Interviewer: The target is a Rap1a/Tai family immunity protein from Nitrobacteraceae, possibly just one domain of it: MSEESARAFLQGYCAGLVVGLRYMYDDACVPDGATPNQVLRVVVQYIDSRPARLHEDFRILALEAMKQSWPCNR

The starting binder is this nanobody: QVQLVESGGGSVQPGESLRLSCQASGRNSYLDLVAWYRQAPGKQRELVARIAGRLLIDYGDSAWGRFTISRDNTRNTVYLQMTSLNVEDTAVYYCNGRVLPTPGSPESGDYWGRGTQVTVSS

Predicted starting complex, target first:
Amino acid sequence: MSEESARAFLQGYCAGLVVGLRYMYDDACVPDGATPNQVLRVVVQYIDSRPARLHEDFRILALEAMKQSWPCNR
Amino acid sequence: QVQLVESGGGSVQPGESLRLSCQASGRNSYLDLVAWYRQAPGKQRELVARIAGRLLIDYGDSAWGRFTISRDNTRNTVYLQMTSLNVEDTAVYYCNGRVLPTPGSPESGDYWGRGTQVTVSS
């Protein structure tokens, strides 16, 4: 696999993972109009701004990011 | 503070089933993530199952196909249904609960129960 193909695959994998988490995680309230790219950017910014936590599970950090940006009303 | 109490452990023979319960209590006791871990003597603690919200579930390799995690929010309780138990499943099983921060509730939490013993022997 070329370096370009591997990078594109990894980027697609991360976006796909975030879309799956958004669908399955019912304790955050992501707006119906938010695009997959918007959700991914929110997740990436959350993680990148916390370098001391980069060793933690990406999936859990993503849930945290979604709940922080889009808490359910209560 | 959230308190977690495990129950349902005990001694059974290979092939039998057990259901573990983890009940959460205390102020703000809804847990965003609940997990079951286990630790056998001389081994590292390992993930058995985790549930986030009601639908997002992960199973550890040892649990796949035999164990089911489920959640009852009306009782604030998470269950681990264990079937086809074998001797390698003997361990202390721990409930872990996490509260994720929000803008309106910035405090996070990471809580552990004391564990419940499961022993599988003939």
């Amino acid at each position: 696999m070329s370096e370009e193909s591997a990078r594109a695959f990894l980027q697609g994998y991360c976006a796909g993972l975030v879309v799956g988490l958004r669908y399955m995680y019912d304790d955050a309230c992501v707006p119906d109009g938010a695009t997959p790219n918007q959700v991914l950017r929110v997740v990436v910014q959350y993680i990148d701004s916390r370098p001391a936590r980069l060793h933690e599970d990406f999936r859990i950090l993503a849930l945290e990011a979604m709940k922080q940006s889009w808490p359910c009303n209560r | 503070q959230v308190q977690l109490v495990e129950s349902g452990g005990g001694s059974v023979q290979p092939g039998e089933s057990l259901r573990l319960s983890c009940q959460a209590s205390g102020r703000n006791s809804y847990l965003d993530l609940v997990a079951w871990y286990r630790q056998a003597p001389g081994k590292q603690r390992e993930l058995v199952a985790r549930i986030a919200g009601r639908l997002l579930i992960d199973y550890g390799d040892s649990a796949w196909g035999r164990f089911t995690i489920s959640r009852d929010n009306t009782r604030n309780t998470v269950y681990l249904q264990m079937t086809s138990l074998n001797v390698e499943d003997t361990a202390v099983y721990y409930c872990n609960g996490r509260v994720l921060p929000t803008p309106g509730s910035p405090e996070s939490g990471d809580y552990w129960g004391r564990g419940t013993q499961v022993t599988v022997s003939s």

How does it sit?

Designer: All structures and binding outcomes here are computed, not measured. Numbering runs sequentially along each chain, with no antibody scheme.

In CDR1, Tyr30 hydrogen-bonds to target Asp27, Asp32 forms a salt bridge with target Lys67, and Leu33 touches target Ile60. In CDR2, Ala52 rests on target Tyr25, Arg54 pairs with target Asp26, and Asp58 with target Arg59, while Leu56 lies against the target's Leu21, Met24, Tyr25 and Leu63. CDR3 residues 100 to 103 follow the target helix from Leu63 to Gln68.

Interviewer: What's the verdict on proline in place of the nanobody's Gly53, with arginine in place of Pro101?

Designer: Unfavorable: weaker predicted binding. Gly53 grazes the target's Tyr25 to Asp27 loop, and Pro101 meets target Glu64 and Gln68. The variant has no reliable placement. Either mutation could disturb a loop's shape, so the start remains the running best.

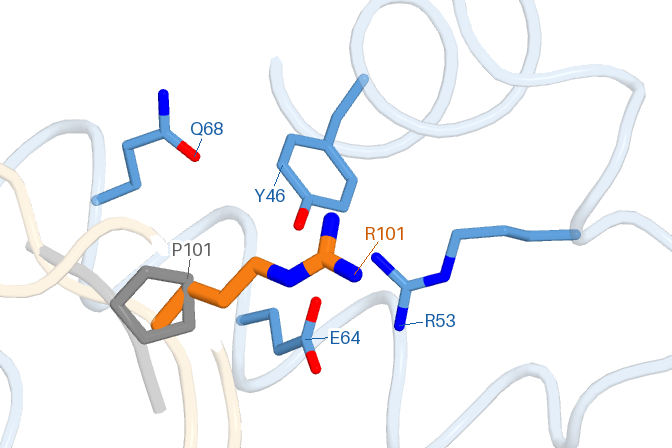
Arginine (orange) in place of Pro101 (gray), with target Tyr46, Arg53, Glu64 and Gln68 (blue). Here and below, any dashes link polar atoms that lie close in one sampled model; the description keeps to bonds found in a majority of the models.

Interviewer: If we introduce phenylalanine in place of Leu100, what happens?

Designer: Predicted binding increases. Leucine touches target Leu63 and Glu64, and the ring adds Ile60 and Lys67, probably covering more of the helix's nonpolar surface. The nanobody's Arg98 also gains salt bridges to target Glu56 and Glu64. This becomes the running best.

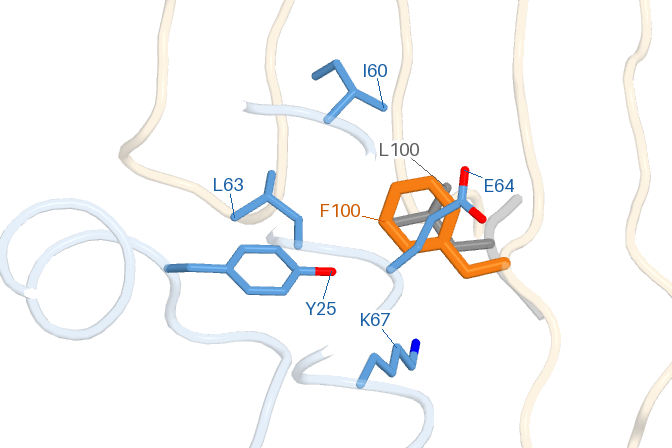
Phenylalanine in place of Leu100, with target Ile60, Leu63, Glu64 and Lys67.

Interviewer: Better, worse or tie: serine in place of Tyr30, with histidine in place of Pro101?

Designer: Worse, by prediction. Tyr30 both packs and hydrogen-bonds with target Asp27, whereas the short serine makes no lasting contact. His101 only brushes target Gln68, though proline's contacts here are light too. The lost tyrosine is a plausible cause, but it isn't isolated.

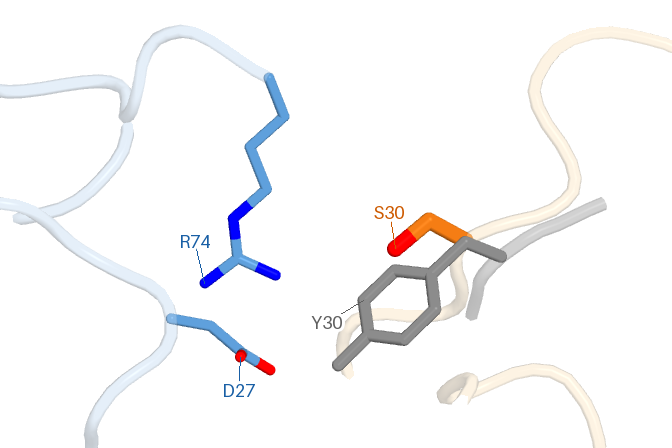
Serine in place of Tyr30, with target Asp27 and Arg74.

Interviewer: Your verdict on phenylalanine in place of Tyr30, plus glutamine in place of Leu56?

Designer: Unfavorable: binding is modelled as weaker. Phe30 still lies against target Asp27 but has no hydroxyl for the hydrogen bond. Polar Gln56 gives up leucine's hold on target Leu21 and Leu63. Either loss could matter.

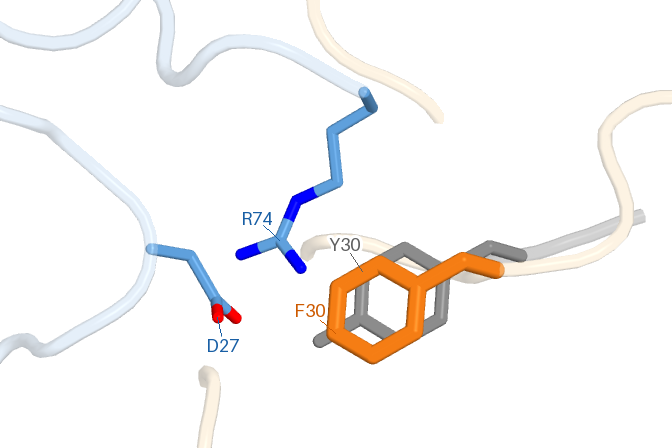
Phenylalanine in place of Tyr30, with target Asp27 and Arg74.

Interviewer: What happens with glycine in place of Tyr30, tryptophan in place of Arg50 and tyrosine in place of Phe100?

Designer: Expected binding drops sharply, and no dependable complex emerges. Glycine removes the side chain that meets target Asp27, tryptophan cannot keep Arg50's salt bridge to target Asp57, and tyrosine brings a hydroxyl toward a partly nonpolar patch. Their effects can't be separated.

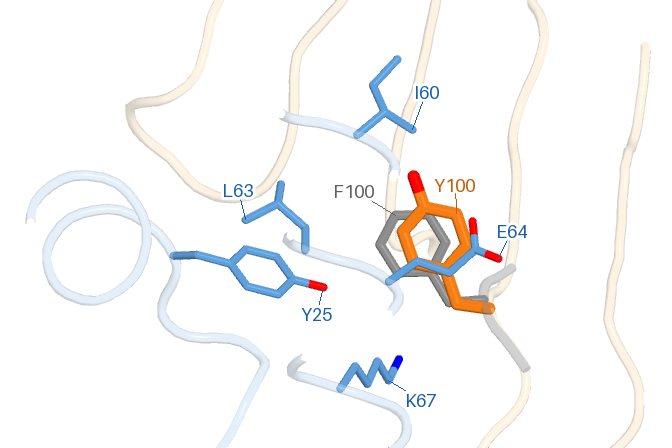
Tyrosine in place of Phe100, with target Tyr25, Ile60, Leu63, Glu64 and Lys67.

Interviewer: How would you tag tyrosine in place of Asp32, tyrosine in place of Arg54 and asparagine in place of Phe100?

Designer: Much worse in the prediction, with the docking uncertain. The charges that pair with target Lys67 and Asp26 both disappear, and a small polar group replaces the ring on the helix. The running best stands.

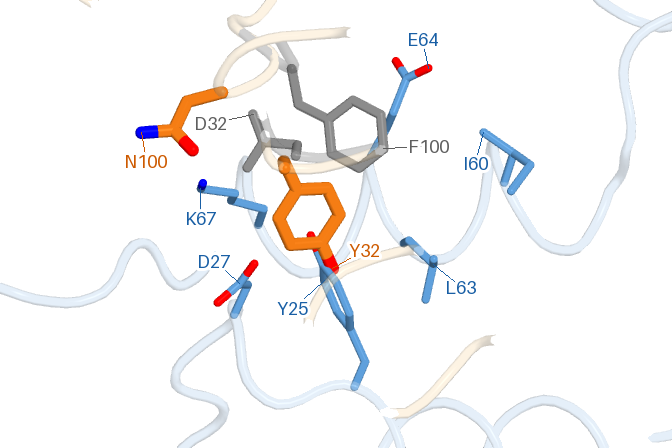
Tyrosine in place of Asp32 and asparagine in place of Phe100, laid onto the earlier design's pose, with target Tyr25, Asp27, Ile60, Leu63 and Lys67.

Interviewer: What's the call on tyrosine in place of Leu55?

Designer: Favorable: stronger predicted binding. Leucine hardly reaches target Met24, while tyrosine settles against target Asp26, and neighboring Leu56 regains contact with target Tyr25. A longer side chain with a polar tip may suit this acidic loop. It joins Phe100 in the running best.

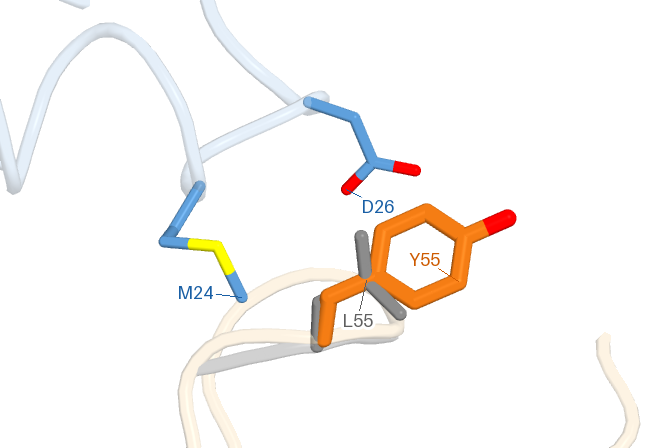
Tyrosine in place of Leu55, with target Met24 and Asp26.

Interviewer: Suppose we put in phenylalanine in place of Tyr30, tyrosine in place of Phe100 and tryptophan in place of Pro103?

Designer: Computed binding falls steeply, without a trustworthy pose. The hydroxyl that bonds to target Asp27 goes, and a bulky ring replaces the proline on target Gln68. Both variants carrying Tyr100 fare badly, which makes it suspect, but both carry other mutations.

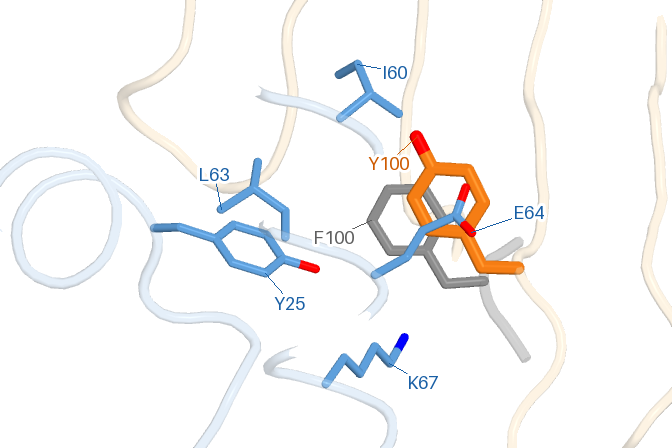
Tyrosine in place of Phe100, with target Tyr25, Ile60, Leu63, Glu64 and Lys67.

Interviewer: Better, worse or tie for serine in place of Gly109?

Designer: A predicted tie. Neither residue keeps contact with the target. Elsewhere in CDR3, Pro101 gains contacts while Thr102 and Pro103 lose theirs, with no evident net benefit. The running best keeps glycine.

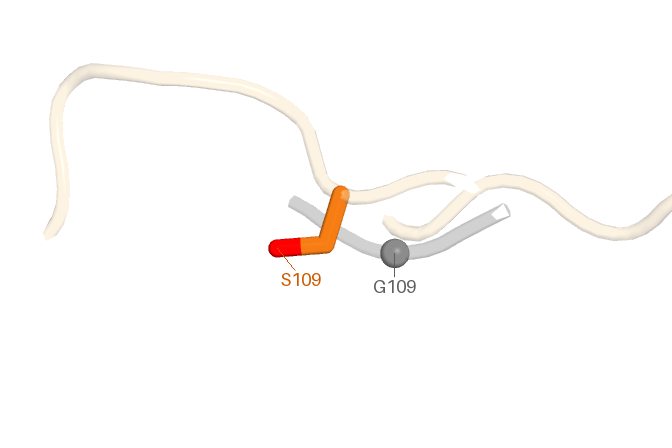
Serine in place of Gly109, with no target residue close enough to draw.

Interviewer: And the verdict on glutamate in place of Thr102?

Designer: Unfavorable: weaker binding is expected. Threonine packs against target Lys67, and glutamate makes a salt bridge with it instead. That looks attractive, so the contacts alone don't explain the loss. Perhaps a second acid adds little when the nanobody's Asp32 already pairs with that lysine.

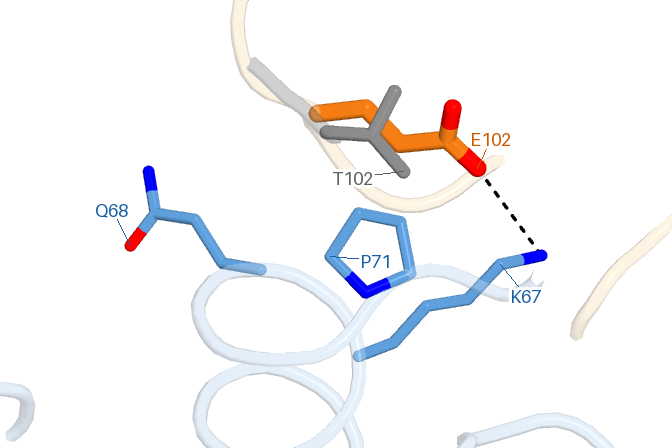
Glutamate in place of Thr102, with target Lys67, Gln68 and Pro71.

Interviewer: What follows from threonine in place of Leu56, serine in place of Arg98 and threonine in place of Pro101?

Designer: Predicted binding decreases greatly, and the nanobody's position becomes unclear. Threonine offers less to the hydrophobic patch around target Leu21 and Leu63, serine cannot form Arg98's salt bridges to target Glu56 and Glu64, and CDR3 loses a stiffening proline. All three could contribute.

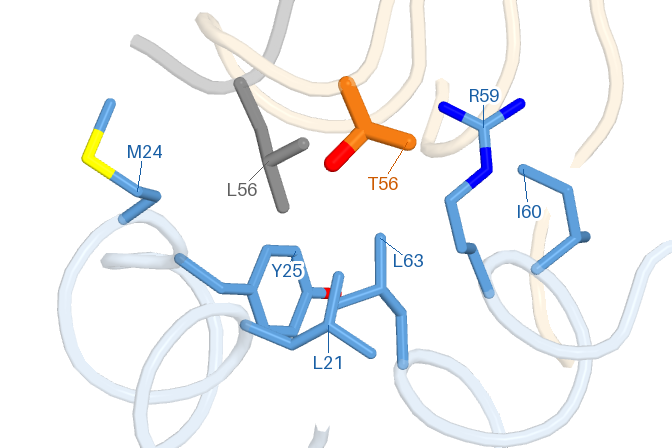
Threonine in place of Leu56, with target Leu21, Met24, Tyr25 and Leu63.

Interviewer: Which tag goes on lysine in place of Tyr55?

Designer: Tie, as modelled. Tyrosine's contact with target Asp26 gives way to lysine's with target Met24, and no salt bridge appears. The position apparently accepts a long, polar-tipped side chain without needing a ring. Tyrosine stays.

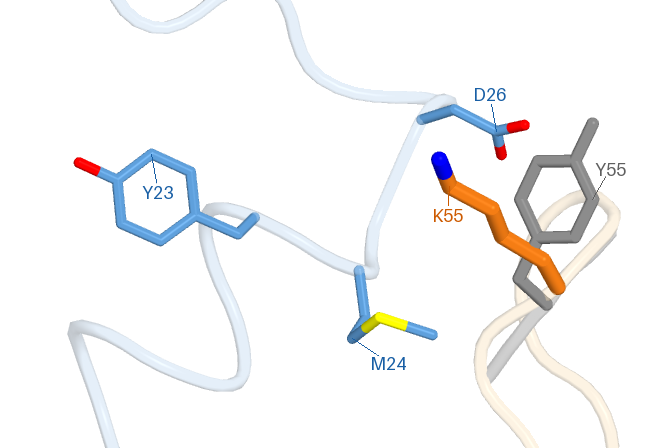
Lysine in place of Tyr55, with target Tyr23, Met24 and Asp26.

Interviewer: What's the verdict on tyrosine in place of Asp32, by itself?

Designer: Strongly unfavorable: far weaker predicted binding and no convincing complex. Aspartate bridges to target Lys67, despite the like charge of target Asp27 nearby. Lost charge, added bulk or both may be responsible. This mutation alone could account for the earlier triple variant that contains it.

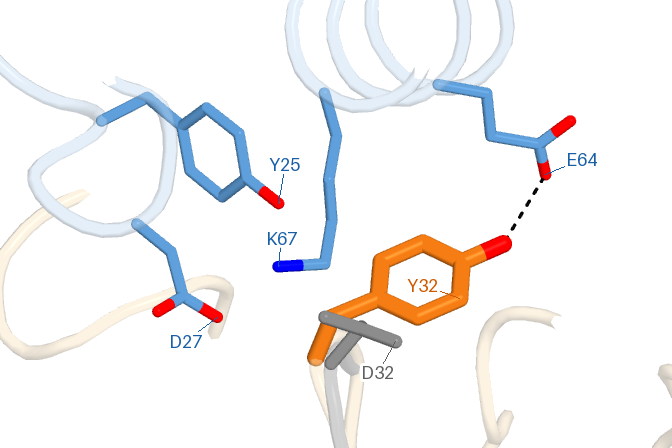
Tyrosine in place of Asp32, with target Tyr25, Asp27, Glu64 and Lys67.

Interviewer: If histidine goes in place of Arg54, what happens?

Designer: Predicted binding stays put. The salt bridge to target Asp26 goes, but the backbone hydrogen bond survives, and histidine adds another hydrogen bond and packing there. Those seem to compensate for the charge. The running best keeps arginine.

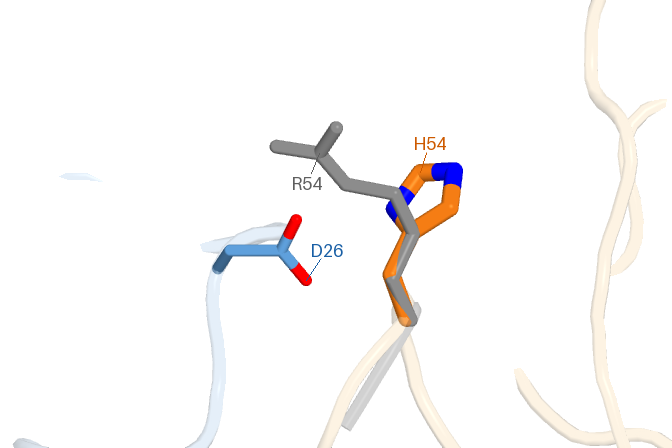
Histidine in place of Arg54, with target Asp26.

Interviewer: Better, worse or tie: glutamate in place of Asp32, with tyrosine in place of Leu33?

Designer: Far worse, the prediction says, with no settled pose. Glutamate keeps the charge facing target Lys67 but is longer, and tyrosine is bulkier than the leucine on target Ile60. Crowding is plausible at either position.

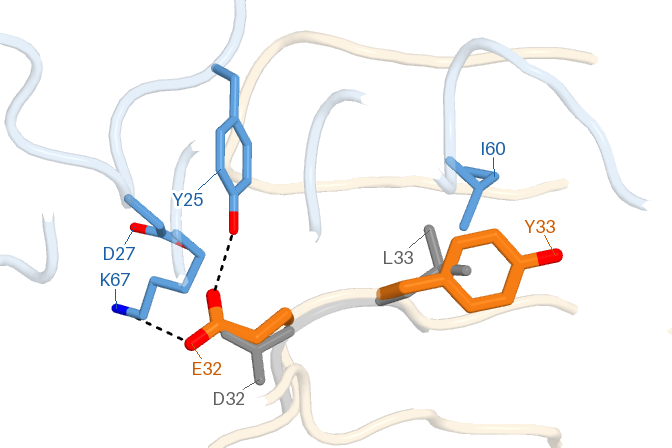
Glutamate in place of Asp32 and tyrosine in place of Leu33, with target Tyr25, Asp27, Ile60 and Lys67.

Interviewer: Your verdict on valine in place of Leu33, with tryptophan in place of Leu56?

Designer: Favorable: computed binding is stronger. Valine preserves the contact with target Ile60. Tryptophan keeps target Leu21, Met24 and Leu63, gives up Tyr25, and reaches Arg59 and Ile60. Its broad ring is the likelier contributor, though the mutations come together. Both enter the running best.

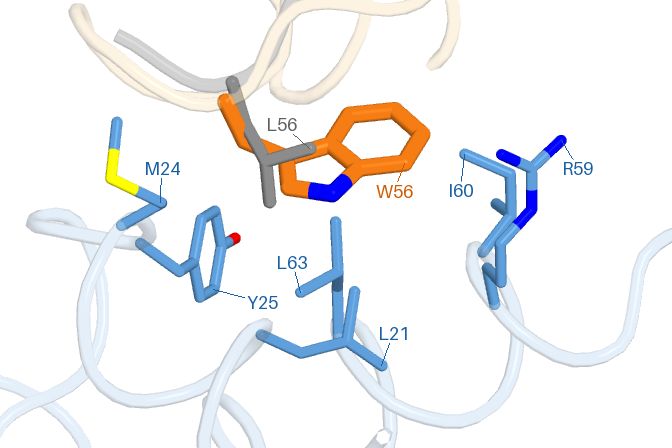
Tryptophan in place of Leu56, with target Leu21, Met24, Tyr25, Arg59, Ile60 and Leu63.

Interviewer: What happens with leucine in place of Val33, serine in place of Gly109 and serine in place of Asp110?

Designer: Predicted binding increases, and all three are carried forward. The restored leucine touches target Ile60 as valine does, neither serine holds onto the target, and Arg98 loses its bridge to target Glu56. These contacts don't explain the gain.

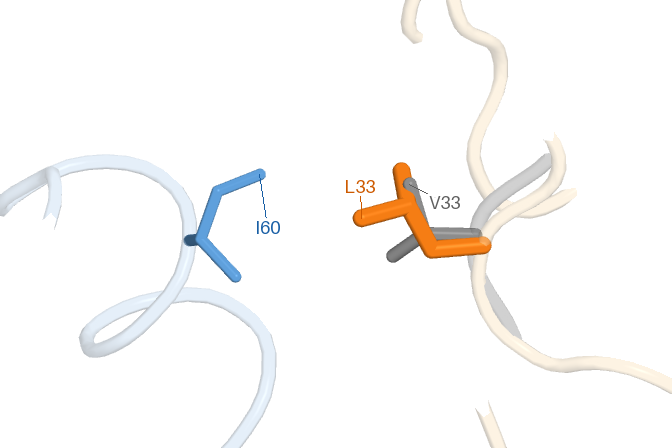
Leucine in place of Val33, with target Ile60.

Interviewer: How do you tag glutamine in place of Arg54, with proline in place of Arg98?

Designer: Much worse by prediction, and the binding mode is unresolved. The charges pairing with target Asp26 and Glu64 are both removed. Since histidine is tolerated at 54, I suspect Pro98 more, as it may also distort the base of CDR3, but that is an inference.

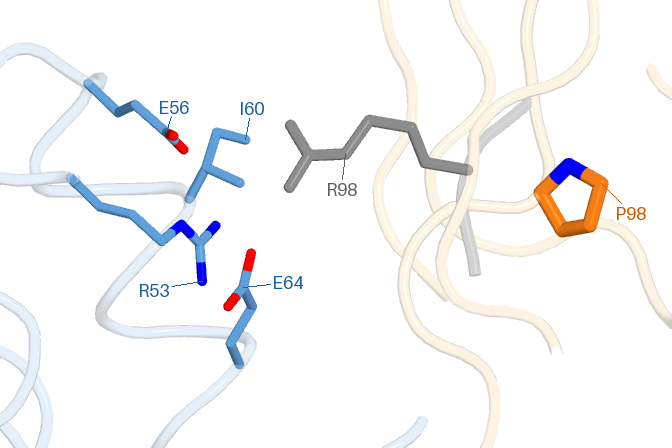
Proline in place of Arg98, laid onto the earlier design's pose, with target Arg53, Glu56, Ile60 and Glu64.

Interviewer: What's the verdict on valine in place of Ala52?

Designer: Strongly unfavorable: much weaker predicted binding. Valine still touches target Tyr25, and some new contacts form nearby. But Tyr30 loses its packing on target Asp27, Arg54 its backbone hydrogen bond to target Asp26, and Tyr55 its contact with target Met24. The branched side chain probably pushes that target loop away.

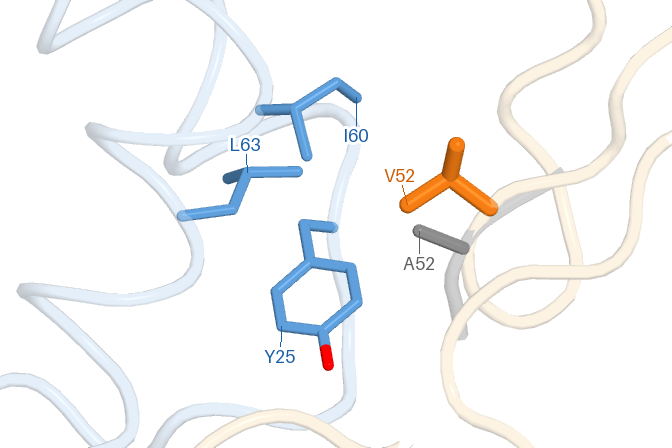
Valine in place of Ala52, with target Tyr25, Ile60 and Leu63.

Interviewer: Which design is best overall?

Designer: The one with Tyr55, Trp56, Phe100, Ser109 and Ser110, and leucine back at 33: QVQLVESGGGSVQPGESLRLSCQASGRNSYLDLVAWYRQAPGKQRELVARIAGRYWIDYGDSAWGRFTISRDNTRNTVYLQMTSLNVEDTAVYYCNGRVFPTPGSPESSSYWGRGTQVTVSS

It is predicted to bind far better than the start, with a confidently modelled interface in which Trp56 also makes a backbone-to-backbone hydrogen bond with target Met24.

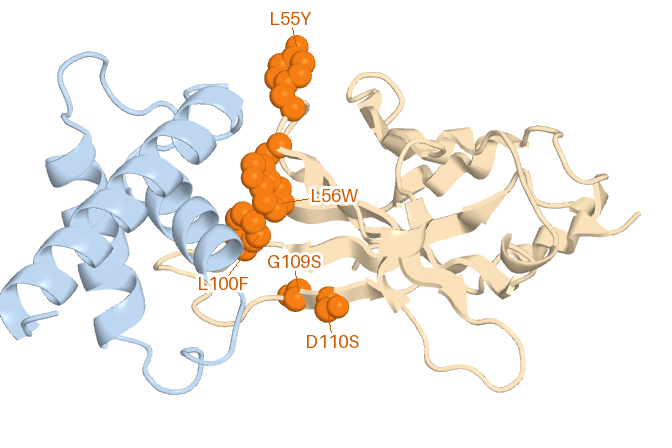
The final complex, with the target pale blue, the binder pale orange and side chains that differ from the start as orange spheres.

Interviewer: So what does this target want from a binder?

Designer: The predictions favor large hydrophobic side chains on the patch formed by target Leu21, Met24, Ile60 and Leu63. That means phenylalanine at nanobody position 100 and probably tryptophan at 56, supported by leucine or valine at 33.

Along the target's Tyr25 to Asp27 loop, they favor a small alanine at 52 and polar partners around it: tyrosine at 30, arginine or histidine at 54, and tyrosine or lysine at 55. The best design also keeps Asp32 paired with target Lys67, and Arg98 with target Glu64.

They disfavor extra bulk at 52, tyrosine at 32 and glutamate at 102, even with its new salt bridge. On the less certain evidence of combined mutations, they also argue against polar residues at 56 or 100 and against giving up Tyr30, Arg98 or Pro101.